HAD family hydrolase, from Chloroflexota (the sequence may be one domain of it).

Target sequence: MIQAILFDLDDTLLGNNVDKFLSGYFSLLSEYATRYMPREQFIVDLMTCTQAVIQSNDPTVTNREVFWQLFAQRTGLDSEEMEAFFDQFYRNHFLQLESRTVKRPFAAKLVQHCLDKNLDVVIATNPLFPLVAIEARLAWAGLPVTEYDFTLVTAYENMHAAKPSPAYYSEILEKIDCAPENALMVGDDWENDIVPAQSVGIHTYWLAPADAVTPDKTPSHRGSSLQDLYVLLAAGWQPVVSGQ

Starting binder, a 71-residue minibinder: SIKFLLFMIDIAVRLIAQLQENPEDFDRDDLDDFKDEVREWGENNDVDPDEVDQFLEILEAIYELFKEEQQ

Computed backbone of the complex, before any changes:
């Protein structure tokens, strides 16, 4: 029986205008950074440091530490000062991006159902952002952390790996004390949500249009909406009992 | 989409590495190969054309930054 459910955030709980989200994000963030450096140099440093986070395999160094240690090394800027400077960005300017997102029908209802069933609910978003930014996007999804008791929200402060590394999913299981066969990962991204979760033995539910073709032979459950999953769970569906 | 973010990071870091490794030999034909890869990926993954165009401008800005530093 499942004990935990892991939800991706983007294109899973929070909806479809995400591509315009990224353009807005980079535009606002790079302009904000011009107090300290030219926007083009900031973009180079941002991309380089983020890639270092994605490639990090050191379980003793958080994704936050990987990012800021390399950023300080590259720029000569004080990490504490820069981190505080960008914290204000995420608490203020970042909030303008809500209009580039849409709520997903049934997201809040599905999460509440899981909590009512005493499942551990994890927000398994790629931990490349500060927690403050991820919590803002949760609020935009109708899932503010002040109203929903998430067991874990993965962020660069609390994780040591990133998608698509299997180590990211293993770390979640360890943090929540859950066997892989007792967890279900729900996400839209085959390569980042489904393949690596399956590789560590987590059950998966791929959110995809009915006509979507799987890129490989990785087994997964699937459906086209959060409502479909809600109906299954409300009927007592279990990934081990139902099969695929 | 996080998928586009990860793709953008991969492309940008590969471009930066090429510009650092081959500063005199990397030219606009090489940059155009990166841009074509972005356009193809964007079409295959239904990325908003405006998002693709913005990223192409970012790649151009990275290229110009490195070529300016050589002068």
């Amino acid at each position: 029986m499942i004990q935990a459910i892991l939800f991706d955030l983007d294109d899973t709980l929070l909806g479809n205008n995400v591509d315009k989200f990224l353009s807005g994000y980079f535009s606002l963030l790079s302009e904000y950074a011009t107090r300290y450096m030219p926007r083009e140099q900031f973009i180079v440093d941002l991309m380089t440091c983020t890639q270092a986070v994605i490639q990090s395999n050191d379980p003793t160094v958080t994704n936050r530490e990987v990012f800021w240690q390399l950023f300080a090394q590259r720029t000569g800027l004080d990490s504490e000062e820069m981190e505080a400077f960008f914290d204000q960005f995420y608490r203020n300017h970042f909030l303008q991006l809500e209009s580039r997102t849409v709520k997903r029908p049934f997201a809040a209802k599905l999460v509440q159902h899981c909590l009512d069933k005493n499942l551990d609910v994890v927000i398994a978003t790629n931990p490349l952002f500060p927690l403050v930014a991820i919590e803002a996007r949760l609020a935009w999804a109708g899932l503010p952390v002040t109203e929903y008791d998430f067991t874990l929200v993965t962020a660069y402060e609390n994780m040591h790996a990133a998608k698509p590394s299997p180590a990211y999913y293993s770390e979640i299981l360890e943090k929540i004390d859950c066997a892989p066969e007792n967890a279900l990962m729900v996400g839209d991204d085959w390569e980042n949500d489904i393949v690596p979760a399956q590789s560590v033995g987590i059950h998966t539910y791929w959110l995809a249009p009915a006509d979507a073709v799987t890129p490989d032979k990785t087994p997964s459950h699937r459906g086209s909406s959060l409502q479909d999953l809600y109906v299954l769970l409300a009927a007592g569906w279990q990934p081990v009992v139902s099969g695929q | 989409s996080i998928k586009f973010l990860l793709f953008m990071i991969d492309i940008a870091v590969r471009l930066i590495a090429q510009l650092q490794e081959n500063p005199e030999d990397f030219d606009r034909d090489d940059l155009d190969d990166f841009k074509d890869e972005v356009r193809e990926w964007g079409e295959n993954n239904d990325v908003d054309p405006d998002e693709v165009d913005q990223f192409l401008e970012i790649l151009e800005a990275i290229y110009e930054l490195f070529k300016e530093e050589q002068q």

Every structure and every binding outcome on this page is a computed prediction, and no laboratory affinity measurement backs any of them.

## Val13Arg/Glu51His

This variant edits two helices of the starting design. Val13, on the binder's helix 1, packs against the target's Gln51. Glu51, on the binder's helix 3, does more: it lies against the target's Asp19, Lys20 and Ser23, and its side chain hydrogen-bonds to the backbone of Lys20 and Ser23 and to Ser23 itself.

Computed binding goes down sharply, and the starting design remains the current lead. The model no longer settles on a reliable pose, so there are no new contacts to read. One likely factor is the loss of Glu51's negative charge beside Lys20, but with both edits made together, neither can be singled out.

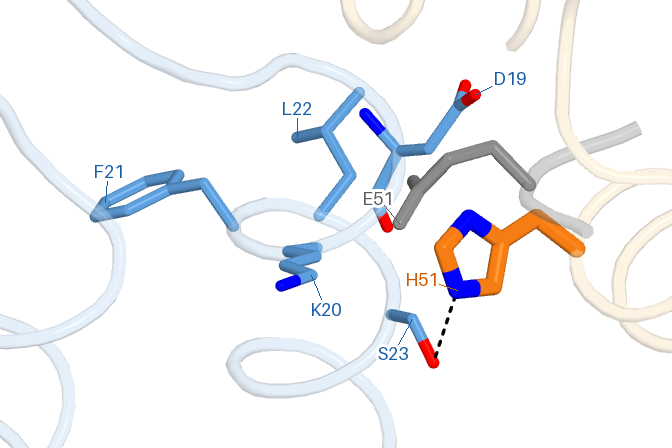
Close-up of Glu51His, with the old side chain in gray, the new one in orange and the target's Asp19, Lys20, Phe21, Leu22 and Ser23 in blue. Throughout, dashed lines are the polar contacts of just the one model drawn; only those that persist from model to model count as bonds in the text.

## Ile9Val

Ile9 sits on the binder's helix 1, where it packs against four target residues: Met47, Thr50, Gln51 and Ile54. The edit trims the side chain slightly and keeps it nonpolar.

With valine in place, computed binding goes up, and the edit is carried forward. Val9 touches the same four target residues as before, so the contacts don't account for the gain. A slightly smaller side chain may simply fit this spot better.

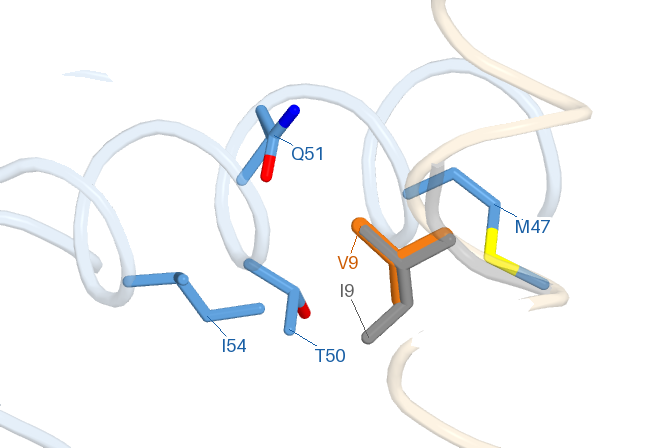
Close-up of Ile9Val beside the target's Met47, Thr50, Gln51 and Ile54.

## Gln54Met

On the binder's helix 3, Gln54 packs on the target's Ser23, and its side chain hydrogen-bonds to that residue's backbone. Methionine is of similar length but cannot make the same hydrogen bond.

Computed binding goes up, and Met54 joins the current lead. The packing on Ser23 remains while the hydrogen bond disappears. The likely reason is polarity: a nonpolar side chain gives up less when it is buried away from water, which may outweigh the lost bond.

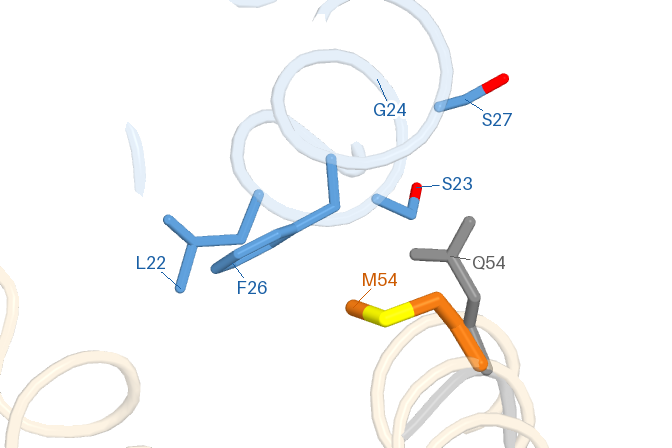
Close-up of Gln54Met, with the target's Leu22, Ser23, Gly24, Phe26 and Ser27.

## Glu51Arg/Ile62Val

Both edits fall on the binder's helix 3. In the current lead, Glu51 packs on the target's Lys20 and Leu22, and its side chain hydrogen-bonds to the backbone of Leu22 and Ser23. Ile62 packs on the target's Val44. One edit reverses a charge; the other only shortens a nonpolar side chain.

The result is a steep drop in computed binding, so neither edit is kept. Again the model finds no pose it can rely on. Arginine would put a positive charge near the target's Lys20, a plausible source of repulsion, though this variant cannot separate that from the effect of Ile62Val.

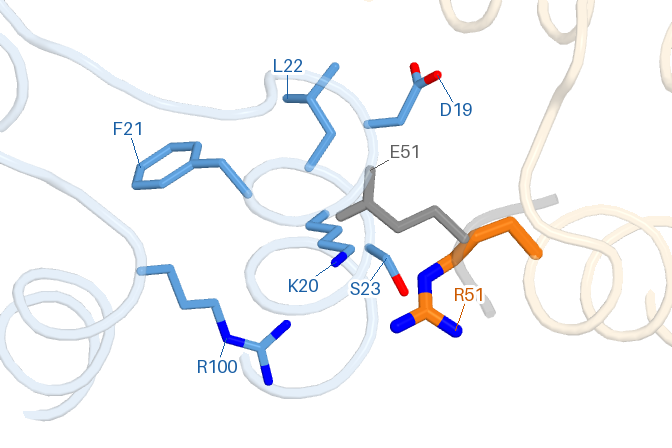
Close-up of Glu51Arg, with the target's Asp19, Lys20, Phe21, Leu22, Ser23 and Arg100.

## Ala61Met/Leu65Tyr

These two positions are one turn apart on the binder's helix 3. Ala61 makes a small contact with the target's Glu40, while Leu65 packs on Glu40 and Gln41. Both edits bring in larger side chains.

Computed binding goes up for the pair, which becomes part of the current lead. Met61 now packs on the target's Arg39 as well as Glu40, and Tyr65 adds Val44 to its earlier contacts. Elsewhere, the binder's Met54 and Ile58 gain contact with Phe26, and Ile62 gains Ile43. At the other end, Ser1 loses its backbone hydrogen bonds to the target's Asp10 and Asp188 and its packing on Asp189. The added size probably helps cover more of the target, but the two edits' shares remain unknown.

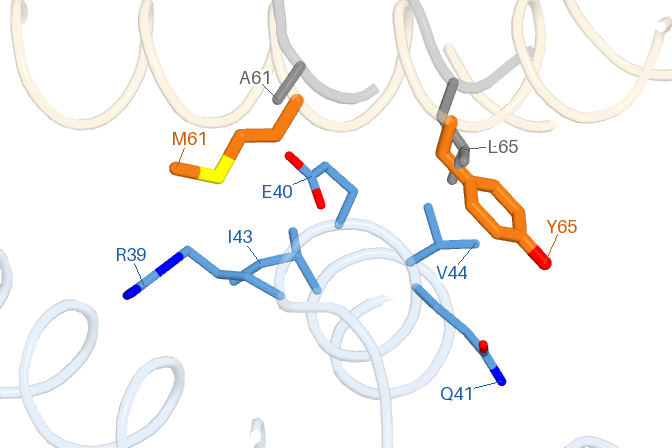
Close-up of Ala61Met/Leu65Tyr against the target's Arg39, Glu40, Gln41, Ile43 and Val44.

## Ile62Arg

Ile62 returns here, this time edited alone. On the binder's helix 3, it packs on the target's Ile43 and Val44, both nonpolar. Arginine is longer and carries a positive charge.

Computed binding goes down by a large margin, and isoleucine stays. No dependable pose comes out of the model. Here a single edit is responsible, and the likely reason is that a charged group is poorly suited to a place between nonpolar neighbors.

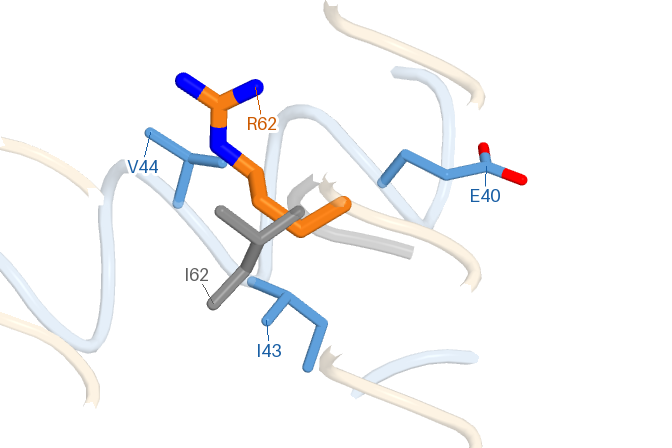
Close-up of Ile62Arg, laid onto the earlier design's pose, with the target's Glu40, Ile43 and Val44.

## Gln20Glu

Gln20 lies on the binder's helix 1 and has no steady contact with the target. The edit keeps its size nearly unchanged and adds a negative charge.

Computed binding stays level, so the current lead keeps glutamine. Glu20 comes only lightly into contact with the target's Arg74. The charges are opposite, but so slight a contact probably contributes little.

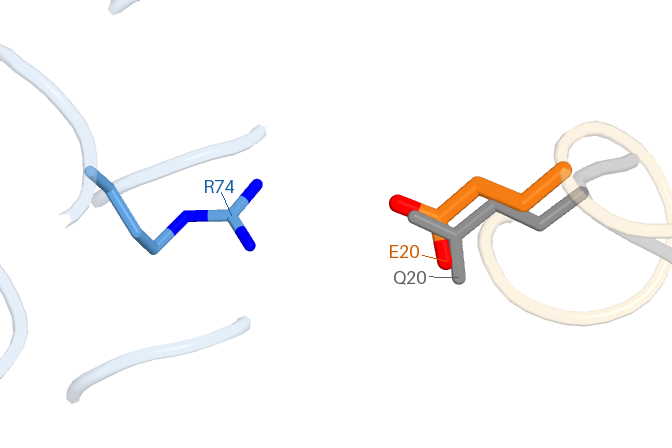
Close-up of Gln20Glu and the target's Arg74.

## Ile58Leu

In the middle of the binder's helix 3, Ile58 packs on the target's Phe26 and Met47. Leucine has the same number of carbons, arranged differently.

This edit leaves computed binding about where it was, and it is not carried forward. Leu58 keeps Phe26 but trades Met47 for Ile43, while the binder's Glu51 loses its packing on Asp19. One nonpolar side chain replacing another of equal size is likely why so little changes.

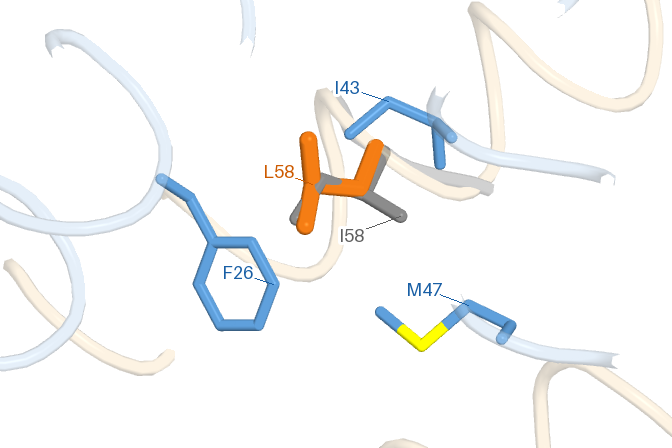
Close-up of Ile58Leu, with the target's Phe26, Ile43 and Met47.

## Phe66His

Phe66, toward the end of the binder's helix 3, packs on the target's Val44. Histidine is also aromatic, but smaller and more polar.

Computed binding goes down, and Phe66 stays in the current lead. His66 still packs on Val44, but the neighboring Ile62 loses its contact with Ile43. Histidine's greater polarity probably makes it a weaker partner for valine.

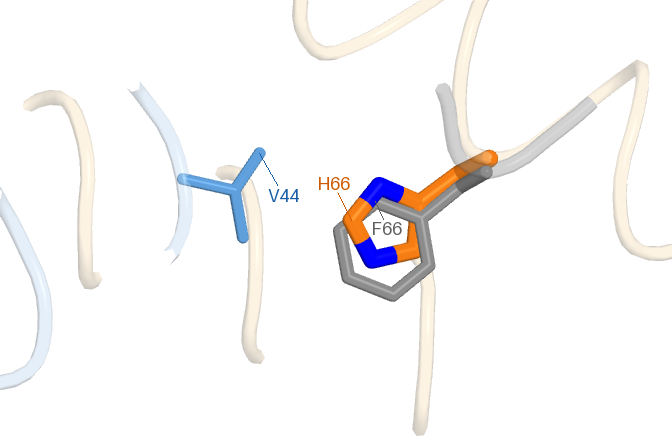
Close-up of Phe66His beside the target's Val44.

## Ser1Gly/Ile2Gly

The edits move to the loop at the start of the binder. Ser1 makes only glancing contact with the target's Asp11, Asn16 and Leu22, and Ile2 packs on Asn126. Both side chains are removed.

Computed binding goes up, and both glycines enter the current lead. Gly1 makes backbone hydrogen bonds to the target's Asp8 and Asp188, plus a backbone-to-backbone one with Asp10. Gly2 lightly touches Asp189, and the backbone of the binder's Lys3 now hydrogen-bonds to that same aspartate. The contact between Ile2 and Asn126 is gone, as is Glu51's packing on Asp19. With no side chains in the way, the loop can probably come closer to the target, though the pair doesn't show which glycine matters more.

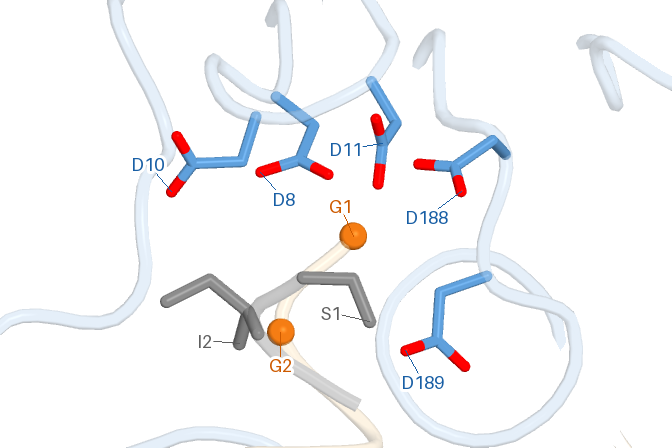
Close-up of Ser1Gly/Ile2Gly, with the old binder laid onto the new pose and the target's Asp8, Asp10, Asp11, Asp188 and Asp189.

## Asn22Asp/Glu68Lys

Asn22 sits in the loop after the binder's helix 1, and Glu68 near the end of helix 3. Neither has steady contact with the target. One edit adds a negative charge, and the other turns a negative charge positive.

Computed binding holds steady, and the current lead is unchanged. Asp22 and Lys68 make no steady contact either, which fits the flat result.

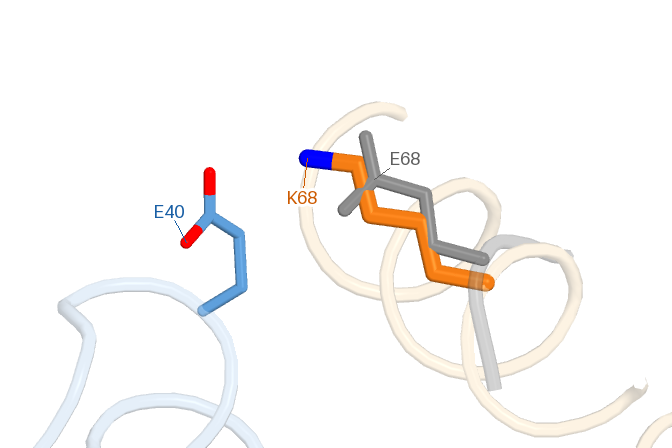
Close-up of Glu68Lys, with the target's Glu40.

## Gly1Lys/Gly2Tyr

The binder's first loop is edited again. In the current lead, Gly1 makes backbone hydrogen bonds to the target's Asp8, Asp10 and Asp188, and Gly2 lightly touches Asp189. Lysine brings a positive charge toward these acidic residues, and tyrosine brings a large aromatic ring.

Computed binding goes down, so the glycines stay. Lys1 only grazes Asp11 and Asp188, and Gly1's backbone hydrogen bonds are lost. Tyr2 does pack on Asn126 and Phe129, but Lys3 loses its backbone hydrogen bond to Asp189, and the binder's Asp48 no longer packs on Lys20. The bulk of the new side chains probably keeps the loop from its earlier position; the two edits are not separated.

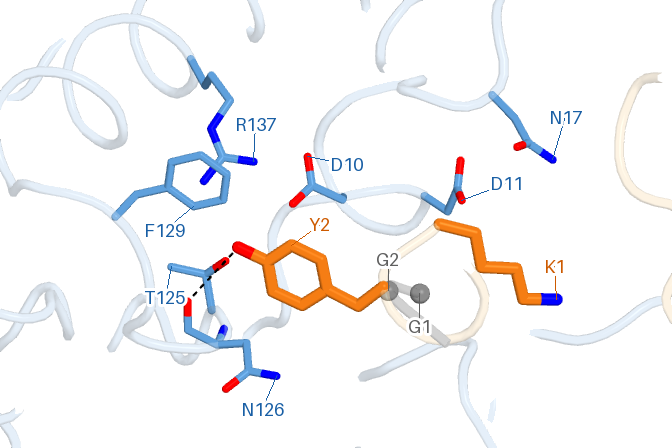
Close-up of Gly1Lys/Gly2Tyr, with the old binder laid onto the new pose and target residues including Asp10, Asp11, Asn126 and Phe129.

## Asp46Gly

Asp46 belongs to the loop between the binder's helices 2 and 3 and has no steady contact with the target. Glycine removes both its side chain and its charge.

No real change in computed binding follows, and aspartate is retained. Gly46 makes no steady contact either, so the interface offers little reason for a shift.

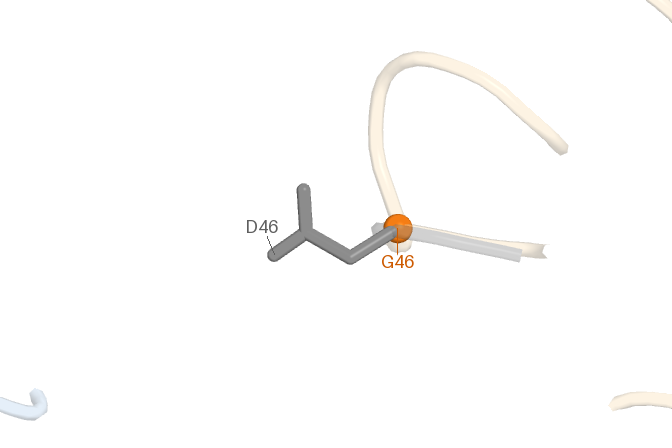
Close-up of Asp46Gly, with no target residue close enough to be drawn.

## Asn45Glu

One residue earlier, at the end of the binder's helix 2, Asn45 is likewise out of steady contact with the target. The edit adds length and a negative charge.

Computed binding is essentially unchanged, and the current lead keeps asparagine. Glu45 finds no steady partner on the target, so its charge probably has little to act on.

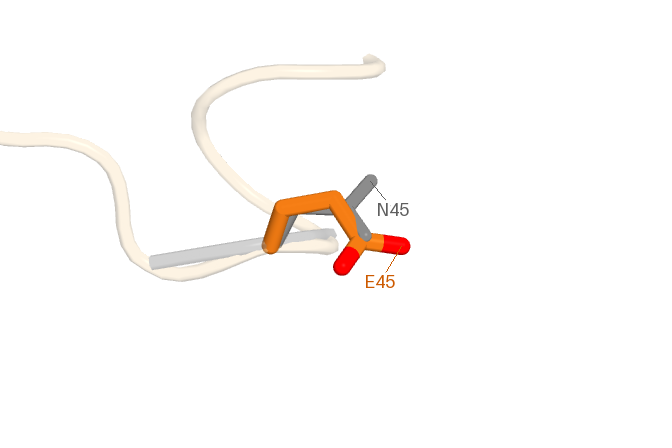
Close-up of Asn45Glu, with no target residue close enough to be drawn.

## Asp10Arg/Gln20Glu

Both edits are on the binder's helix 1, at positions without steady target contact. The binder's Asp10 becomes a long, positively charged arginine, and Gln20Glu appears again, now with a partner.

Computed binding stays about the same, so neither edit is adopted. Arg10 touches the target's Gln51 only lightly, and Glu20 does the same with Arg74. The binder's Lys3 loses its backbone hydrogen bond to Asp189, without a clear cost to the overall prediction.

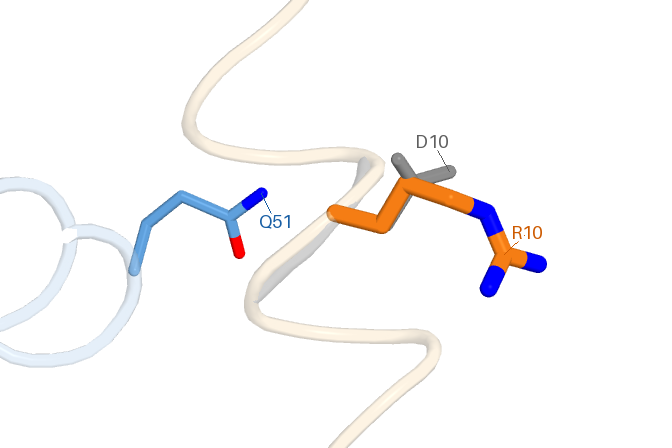
Close-up of Asp10Arg, with the target's Gln51.

## Gln20Glu/Gln70Ala

Here Gln20Glu is paired with an edit at the tail of the binder's helix 3. Neither Gln20 nor Gln70 has steady contact with the target, and alanine shortens the side chain at position 70.

Computed binding neither rises nor falls noticeably, and the current lead stands. Glu20 again just reaches Arg74, while Ala70 touches nothing steadily. Both positions seem to lie too far out to matter much.

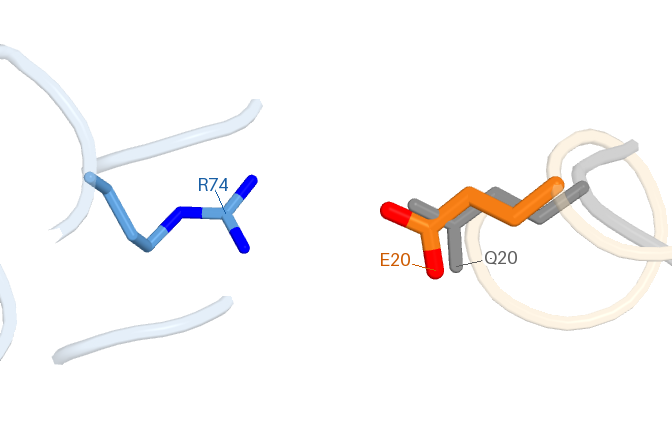
Close-up of Gln20Glu, with the target's Arg74.

## The overall best

The best design overall is the variant that brought in Ser1Gly/Ile2Gly, which also carries Ile9Val, Gln54Met and Ala61Met/Leu65Tyr. Its computed binding is far above that of the starting design.

Final binder: GGKFLLFMVDIAVRLIAQLQENPEDFDRDDLDDFKDEVREWGENNDVDPDEVDMFLEILEMIYEYFKEEQQ

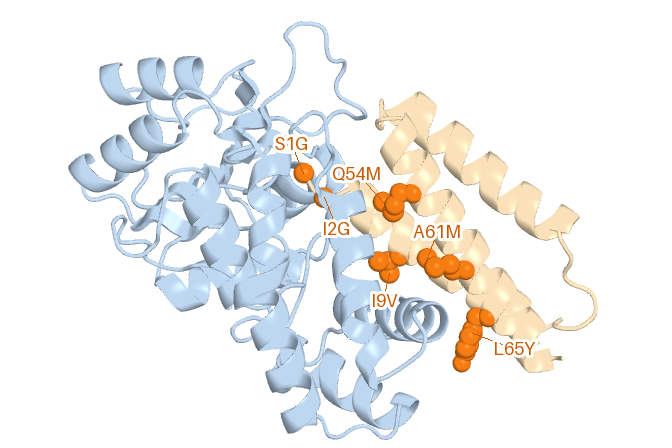
The whole final complex, with the target in pale blue, the binder in pale orange and the side chains that differ from the start shown as orange spheres.

## What this target wants from a binder

The predictions favor a nonpolar face on the binder's helices 1 and 3. On helix 3, position 62 needs a nonpolar side chain against the target's Ile43 and Val44: arginine there, tested alone, is predicted to be very costly. Position 58 accepts isoleucine or leucine, position 54 does better with methionine than glutamine, and position 66 favors phenylalanine over histidine. Larger side chains at 61 and 65 are favored as a pair, Met61 near Arg39 and Glu40, and Tyr65 near Glu40, Gln41 and Val44. On helix 1, valine is preferred to isoleucine at position 9, for reasons the contacts leave open.

Position 51 is best left as glutamate, near the target's Lys20 and Ser23. Both variants that replace it fall sharply, but each carries a second edit, so the case is suggestive rather than settled. The same doubt covers arginine at position 13.

At the binder's first two residues, the predictions favor glycines, which let the backbone hydrogen-bond to the target's acidic loops. Serine with isoleucine, and lysine with tyrosine, both do less well, though only as pairs.

Edits at positions 10, 20, 22, 45, 46, 68 and 70, which lack steady contact in the lead, leave computed binding about level. What to avoid, then, is a charge among the nonpolar contacts of helix 3, bulk at the first two residues, and the expectation that a new charge at the rim will add much.